A binder to this site has to cover a largely helical surface on which acidic side chains lie among aliphatic and aromatic ones, with loops at its margin. Burying the nonpolar groups is favourable, but any polar group buried with them gives up water and needs a partner in return. The surface belongs to an Amycolatopsis protein containing an activator of Hsp90 ATPase homologue 1/2-like C-terminal domain, and the binder is a nanobody.

Target sequence: MPHVLGDAWDFLVGRDGVQIWLGPGTELPREGGVSYETANGTTGKVDRFTPREAVRLTWRPKDWEHDSTVQLTVSAAGQKTVVKFEQDRLADADERAEQRAYWTDVIEHLTAALAER

Starting nanobody: QVQLQESGGGLVQAGGSLRLSCAASGSISDFDLAGWYRQAPGKQREFVAISIVDYIDYAGSVKGRFTISRDNAKNTVYLQMNSLEPEDTAVYYCNVPSYSRSYWGQGTQVTVSA

A model of the two together, with the target as the first chain:
Amino acid sequence: MPHVLGDAWDFLVGRDGVQIWLGPGTELPREGGVSYETANGTTGKVDRFTPREAVRLTWRPKDWEHDSTVQLTVSAAGQKTVVKFEQDRLADADERAEQRAYWTDVIEHLTAALAER
Amino acid sequence: QVQLQESGGGLVQAGGSLRLSCAASGSISDFDLAGWYRQAPGKQREFVAISIVDYIDYAGSVKGRFTISRDNAKNTVYLQMNSLEPEDTAVYYCNVPSYSRSYWGQGTQVTVSA
């Protein structure tokens, strides 16, 4: 089930999508420089928001001792949309492996949720 | 370190019901995402259900027959499966990515006979 970029983007930055990848209890800020906090304790600040293209933000889950940077990008691939999560400023190889597994699971959830629309 | 344990699988005739449980060994809150997936022999793992706070969604093939729920006091996630069909036969896994970490159970076998 293909989804055009506009529909995929609206889901990803809307309430339902944001709960899956960013966390519950917040709206994703649509403007650089605006801070957020999720109900499950993730904090950060949007660095850049480019509609239908990308959002880049700092991302610090509860009990972490450092920030990371997460960038979500979307691009068209024919009648489908490619969604990409990139993460920087991870502490070591163990944290990188844990986060790879985490974002793999998040992407699977987002893909499934979008496919059912 | 959270460990997850699924239970409640088994053999059931078509049209029957089962209730799966996923008990966490550590603390999970309502704000943690919980999901159920399944994998039949020779197939890829597929999405079944997801729950976070006020968002709940199901795969189209199980919608109306399966219900995900939680018991916060017990740190347990449930999957109520009604009107089971042979095509629901699979190993069922729960997944709770807590605090940006992925946790999966070992799975529980569900077998639905015609």

All structures and outcomes here come from computation, and no affinity has been measured. Residues are numbered sequentially along each chain, without an antibody numbering scheme.

In the starting model, the binder's Leu33 and Ile50 lie against target Ile20 and His109, and its Tyr37 and Asn95 hydrogen-bond to that histidine. CDR2 meets the target helix bearing Arg15, Asp16 and Gln19, while CDR3 runs past target Asp105 and Tyr102 towards Trp59 and Trp64. A script chooses the substitutions, and each trial modifies the running best, initially this design.

For the I52V variant, predicted binding to the target deteriorates. The binder's Ile52, in CDR2, rests against target Gln19 and Pro24, and valine is shorter by one carbon. Some nonpolar contact may be lost, but the variant cannot be placed reliably on the target, so this remains conjecture. The starting design is retained.

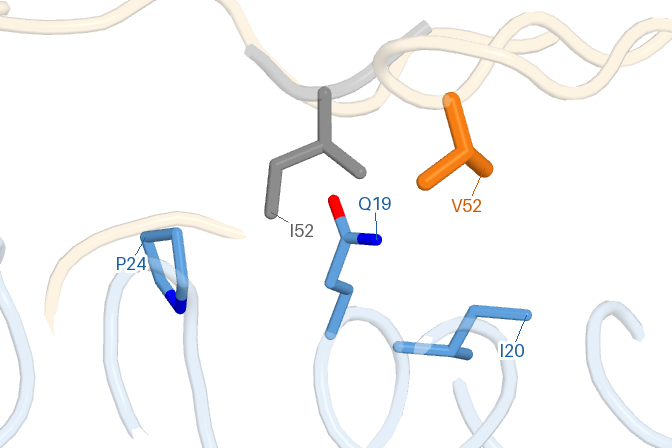
I52V beside target Gln19, Ile20 and Pro24, with the old side chain gray, the new one orange and target residues blue, as in all close-ups. The close-ups each come from a single predicted structure, whose polar contacts are dashed; a bond that most other predictions lack is treated as absent in the text.

The P97I variant is predicted to engage the target far more strongly than the running best does. At this CDR3 position, proline and isoleucine both contact target Tyr102. Isoleucine offers the ring a branched hydrocarbon surface and lifts proline's constraint on the backbone, either of which could let the loop sit better. CDR1 also adjusts, with the binder's Asp32 replacing Phe31 against target Pro24 and Asn40 and hydrogen-bonding to the latter. P97I is carried forward.

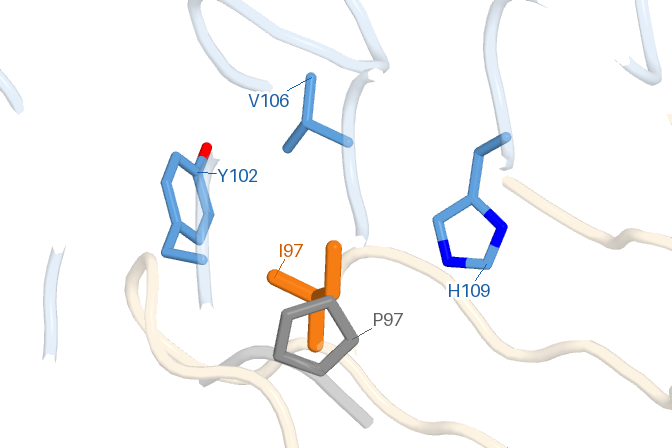
P97I with target Tyr102, Val106 and His109.

Carrying A34V+Y99G, the binder is expected to bind better than the running best. Its CDR1 residue 34 has no persistent target contact in either form. In CDR3, Tyr99 lies against target Asn40 and Lys62, whereas glycine only grazes Asn40 and Tyr102. The binder's neighbouring Ser100, however, gains hydrogen bonds to target Trp64 and, through the backbone, Gln99. Glycine may free the loop to settle there, although an internal effect of Val34 cannot be excluded. Both substitutions are kept.

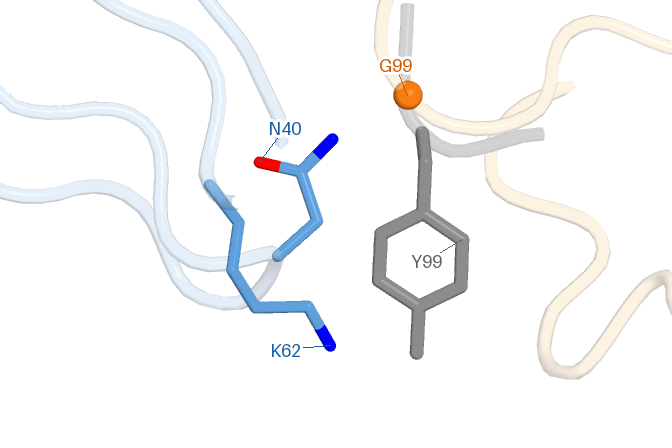
Y99G with target Asn40 and Lys62.

I52Y+S102H gives a much worse binder in the prediction, with no dependable bound arrangement. In the running best, Ile52 contacts target Gln19 and Ile20, and Ser102 in CDR3 touches target Tyr102 and hydrogen-bonds to Asp105. Both replacements bring rings into positions held by smaller groups. Crowding is plausible but cannot be assigned to either, and the pair is discarded.

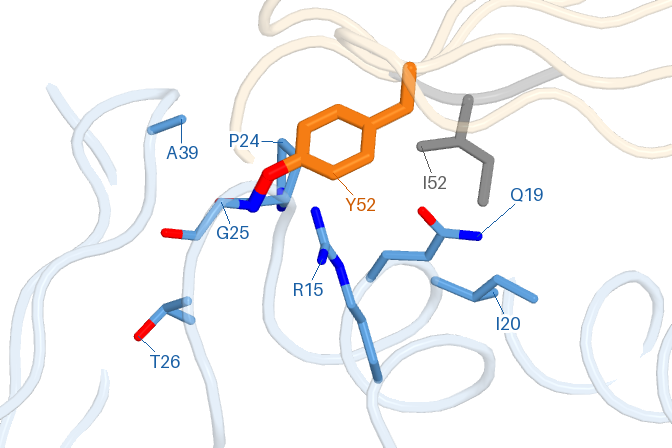
I52Y among target residues including Gln19, Ile20 and Pro24.

With Y58D introduced, the computed affinity falls sharply, and the substitution is dropped. This CDR2 residue only skims target Glu116 as either tyrosine or aspartate, so its direct contacts explain little. A new negative charge near an acidic surface may be unfavourable, or the tyrosine may support the binder's own structure. Elsewhere, the binder's Asp32 loses target Asn40 and its Ile52 loses target Ile20.

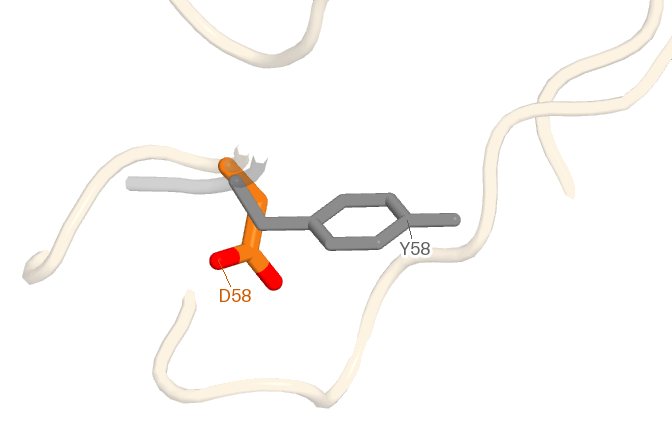
Y58D, with no target residue near enough to be drawn.

The I50Y+I52Y+R101H combination severely compromises predicted affinity. In CDR2, residue 50 moves from target His109 to Ala113, while Tyr52 keeps the contacts with target Gln19 and Ile20. In CDR3, His101 lacks arginine's salt bridge to target Glu98. The binder's Phe47 and Gly60 also lose target Glu116, which its Asp57 now approaches, like charge against like. The added bulk may displace this face of the binder, and none of the changes is kept.

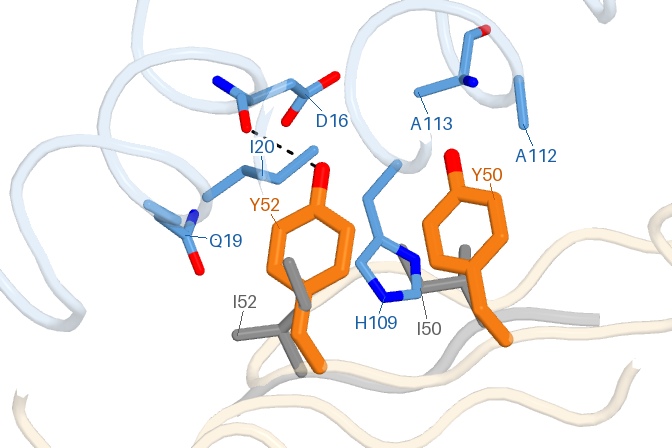
I52Y and I50Y near target Gln19, Ile20, His109 and Ala113.

For the R101H variant, binding probably persists about unchanged in the model. The salt bridge to target Glu98 disappears, and histidine merely brushes target Tyr102. The ion pair thus appears to contribute little, as is common where water competes for both charges. This also points to the tyrosines as the likelier cause of the preceding loss. The running best keeps Arg101.

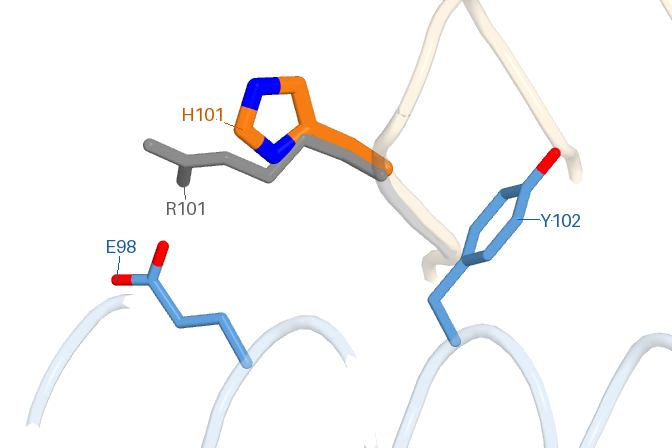
R101H with target Glu98 and Tyr102.

The G99E+S100D+S102M variant is predicted to engage the target far less strongly than the running best does, and no credible pose emerges. The binder's Ser100 ordinarily nestles against target Trp59, Pro61 and Trp64, where a carboxylate could be costly to bury. Glu99 adds another charge near the acidic helix, and Met102 lacks the hydroxyl for bonding to target Asp105. Any of these could be responsible, and all are set aside.

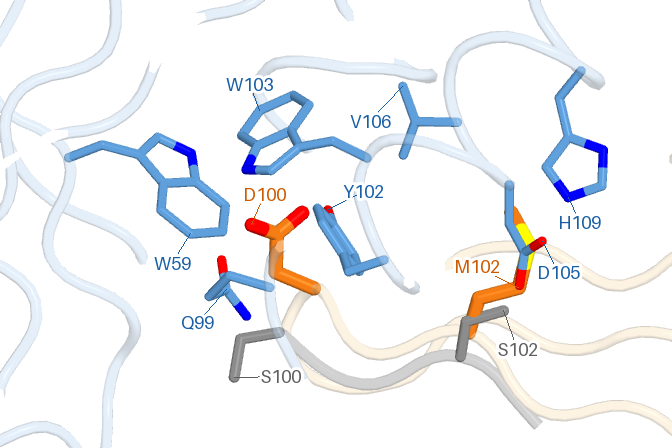
S100D and S102M, laid onto the earlier design's pose, near target Trp59, Gln99, Tyr102 and Asp105.

Carrying D54S+R101K, the binder is expected to bind much like the running best, which stays in place. Ser54 in CDR2 preserves aspartate's hydrogen bond to target Gln19 but gives up the salt bridge to Arg15, and Lys101 makes only glancing contact with target Glu98 and Tyr102. That both ion pairs can go together suggests that neither anchors the complex.

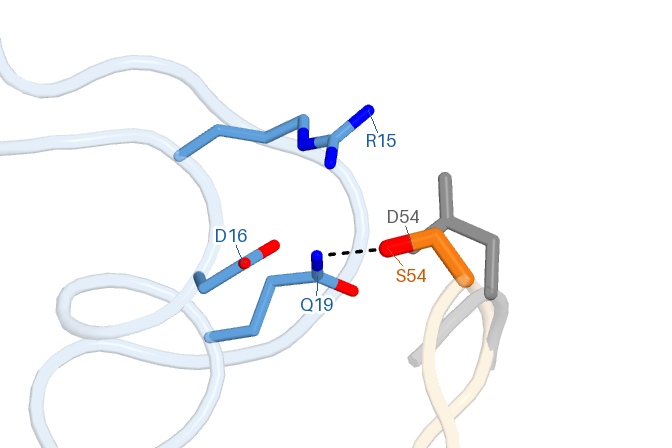
D54S with target Arg15, Asp16 and Gln19.

Y55V+N95E yields a far worse predicted binder and is not adopted. In CDR2, Tyr55 spans target Asp16 and Ala113, whereas the shorter valine touches Asp16 and Gln19. In CDR3, Glu95 still hydrogen-bonds to target His109 but brings a negative charge close to Asp105. The binder's Leu33 also loses target Ile20. Repulsion and reduced nonpolar coverage are both reasonable explanations, which this trial cannot separate.

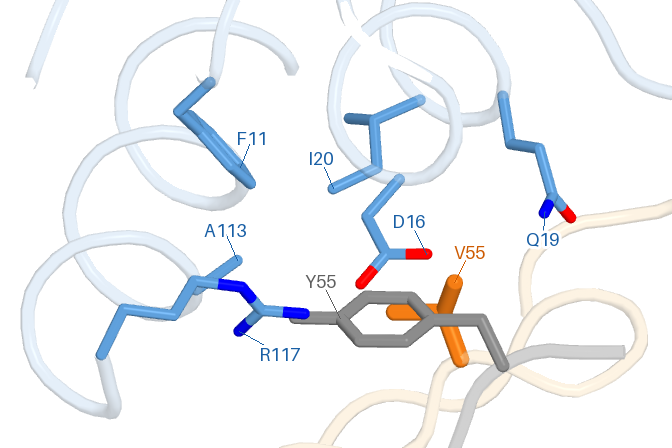
Y55V near target Phe11, Asp16, Gln19, Ile20 and Ala113.

With I52Q+D54L+S102R introduced, modelled affinity drops steeply and the binder's placement becomes uncertain. Gln52 puts a polar group where isoleucine meets target Ile20, and Leu54 cannot form aspartate's side-chain bonds to target Arg15 and Gln19. Arg102 might in principle pair with target Asp105, but it may be too long for the space that serine occupies. The running best is unchanged.

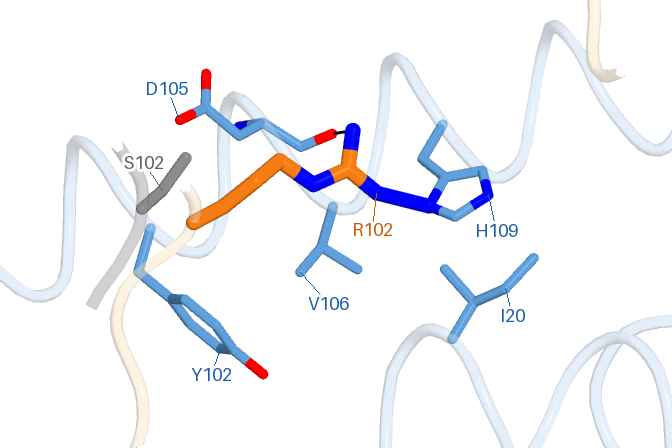
S102R near target Tyr102, Asp105 and His109.

The L33P+D57E+N95H combination greatly weakens predicted binding, again leaves no trustworthy pose, and is rejected. The binder's Leu33 and Asn95 both contact target His109, so proline's restricted backbone and histidine's larger ring may disturb the same patch. Glu57, in CDR2, lengthens an acidic side chain already near target Glu116. Their separate effects are unknown.

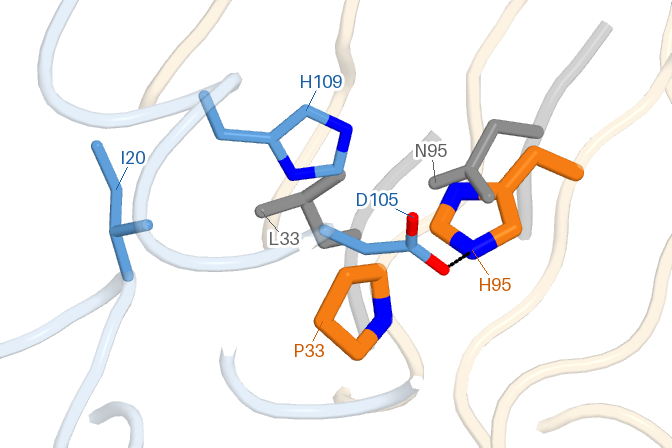
N95H and L33P with target Ile20, Asp105 and His109.

For the L33Y variant, predicted binding deteriorates greatly. Leucine at this CDR1 position bridges target Ile20 and His109. Tyrosine gains a hydrogen bond to His109 but leaves Ile20, and the binder's Ile50 and Asn95 no longer pack against the histidine. The new bond apparently cannot repay the loss of a close nonpolar fit, so Leu33 stays.

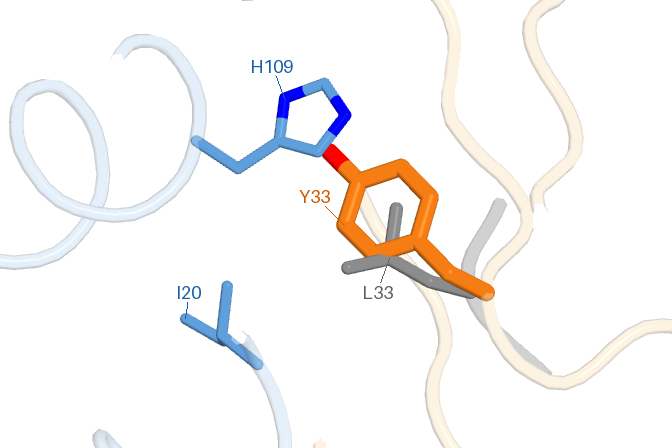
L33Y with target Ile20 and His109.

The I52V+V53G+D57V variant is predicted to engage the target more strongly than the running best does. Within CDR2, Val52 retains target Gln19 but loses Ile20, and residue 53 remains marginal to the interface. Val57 settles against target Ala113 and Glu116, which aspartate scarcely reached, and the binder's Tyr55 gains target Phe11, although its Asp54 draws near the like-charged target Asp16. Exchanging an acid for a nonpolar group beside Glu116 is an attractive explanation, but Gly53 may also relax the loop. Since I52V alone was unfavourable in the starting design, its effect may depend on context or simply be outweighed. All three are carried forward.

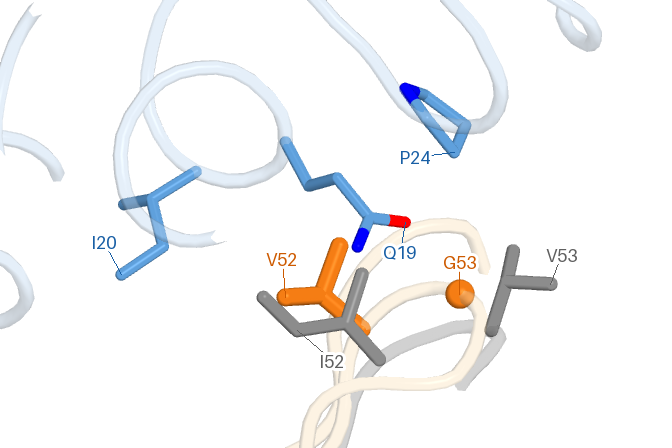
I52V and V53G with target Gln19, Ile20 and Pro24.

Carrying L33R, the binder is expected to bind worse than the running best. Arginine keeps contact with target Ile20 and hydrogen-bonds to its backbone and to target Tyr102, but it abandons His109. The binder's Asp30 also takes over target Asn40 from Asp32. As with tyrosine, extra hydrogen bonds seem not to replace a side chain that covers both Ile20 and His109, and leucine is retained.

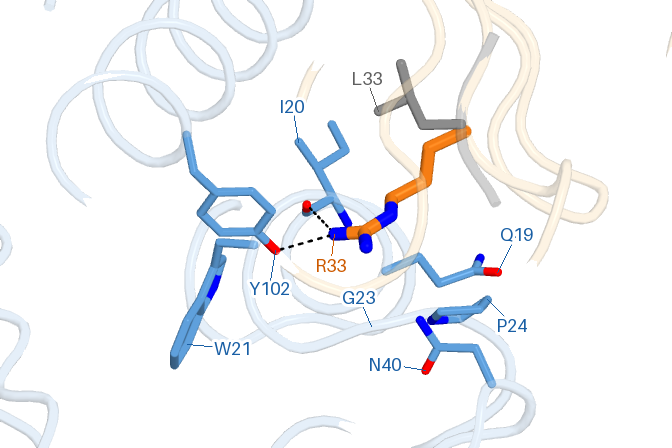
L33R among target residues including Ile20, Asn40 and Tyr102.

L33Y+Y55S+S100G makes a much poorer binder by prediction and is discarded. Tyr33 again contacts target His109 without Ile20. Ser55 trades tyrosine's coverage of target Phe11, Asp16 and Ile20 for a hydrogen bond to Gln19, and Gly100 keeps only the backbone bond to target Gln99. L33Y alone caused a large loss earlier, so this result establishes little about the other two substitutions.

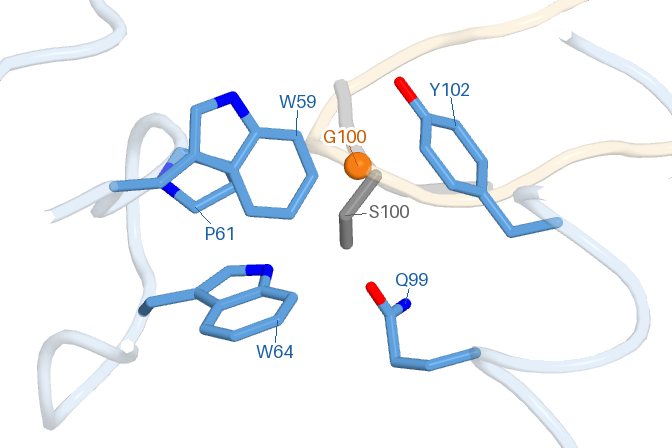
S100G near target Trp59, Pro61, Trp64 and Gln99.

With R101K introduced, computed affinity holds about steady. Here lysine maintains the salt bridge to target Glu98. Because earlier variants lacking that bridge fared similarly, the position seems tolerant whether or not the charges pair. The running best keeps its arginine.

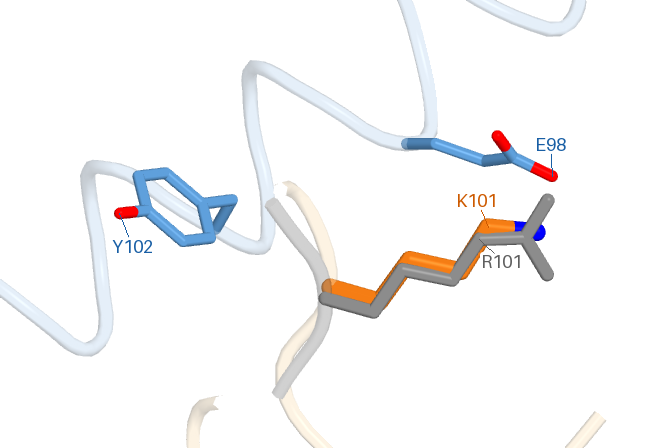
R101K with target Glu98 and Tyr102.

The L33S+I50Y+A59Y combination heavily compromises predicted affinity and is not kept. Ser33 has no lasting contact with the target, and although Tyr50 now reaches target Ile20 and His109, the binder's Asn95 loses its packing against that histidine. Residue 59, in CDR2, only grazes target Glu116 in either form. Loss of the leucine is a plausible cause, though this trial does not isolate it.

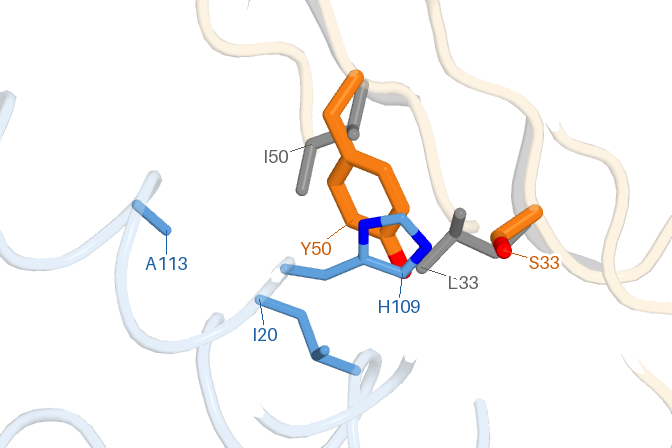
I50Y and L33S with target Ile20, His109 and Ala113.

For the S100G variant, modelled binding persists essentially unchanged. Glycine gives up serine's contacts with target Trp59, Pro61 and Trp64 but retains the backbone hydrogen bond to target Gln99, and the binder's Gly99 gains a backbone bond to target Trp64. The main chain of this loop may therefore matter more than the serine side chain. The running best remains as it is.

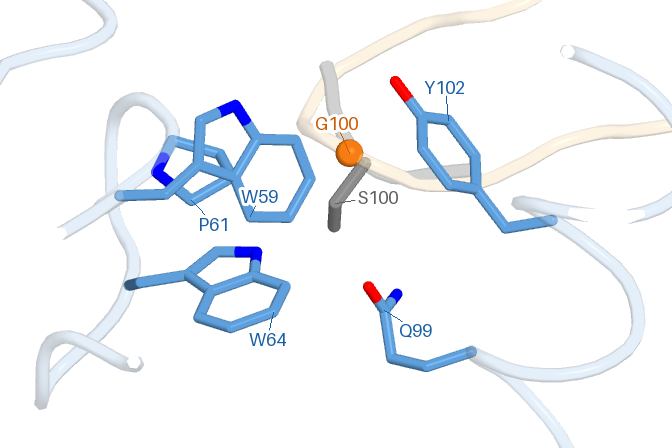
S100G with target Trp59, Pro61, Trp64, Gln99 and Tyr102.

The best design overall carries A34V+I52V+V53G+D57V+P97I+Y99G. It is predicted to bind far better than the starting nanobody, and its interface is modelled with confidence.

Final sequence: QVQLQESGGGLVQAGGSLRLSCAASGSISDFDLVGWYRQAPGKQREFVAISVGDYIVYAGSVKGRFTISRDNAKNTVYLQMNSLEPEDTAVYYCNVISGSRSYWGQGTQVTVSA

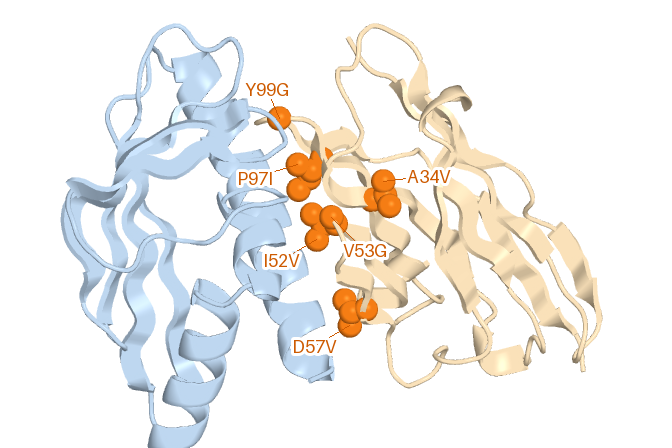
The whole final complex, with the target pale blue, the binder pale orange and side chains that differ from the start shown as orange spheres.

The predictions favour a binder that covers target Ile20, His109 and Tyr102 with well-fitting aliphatic side chains. The clearest evidence is for leucine at binder position 33, where every variant tried fares worse, and for isoleucine at 97. Around these, the favoured design keeps Ile50, Tyr37 and neutral Asn95 against target His109, a small hydrogen-bonding Ser102 beside target Asp105, and Tyr55 over target Phe11 and Ile20. Nonpolar Val57 near target Glu116 and glycines at binder positions 53 and 99 belong to improved designs, though only in combination with other changes.

The binder's salt bridges from positions 54 and 101 appear dispensable, as does its serine side chain at 100. The predictions disfavour replacing the binder's Tyr58 with aspartate and, less conclusively, adding acids to CDR3 or bulky side chains at binder positions 50, 52 and 102. They also weigh against giving up the nonpolar fit across target Ile20 and His109 for extra hydrogen bonds.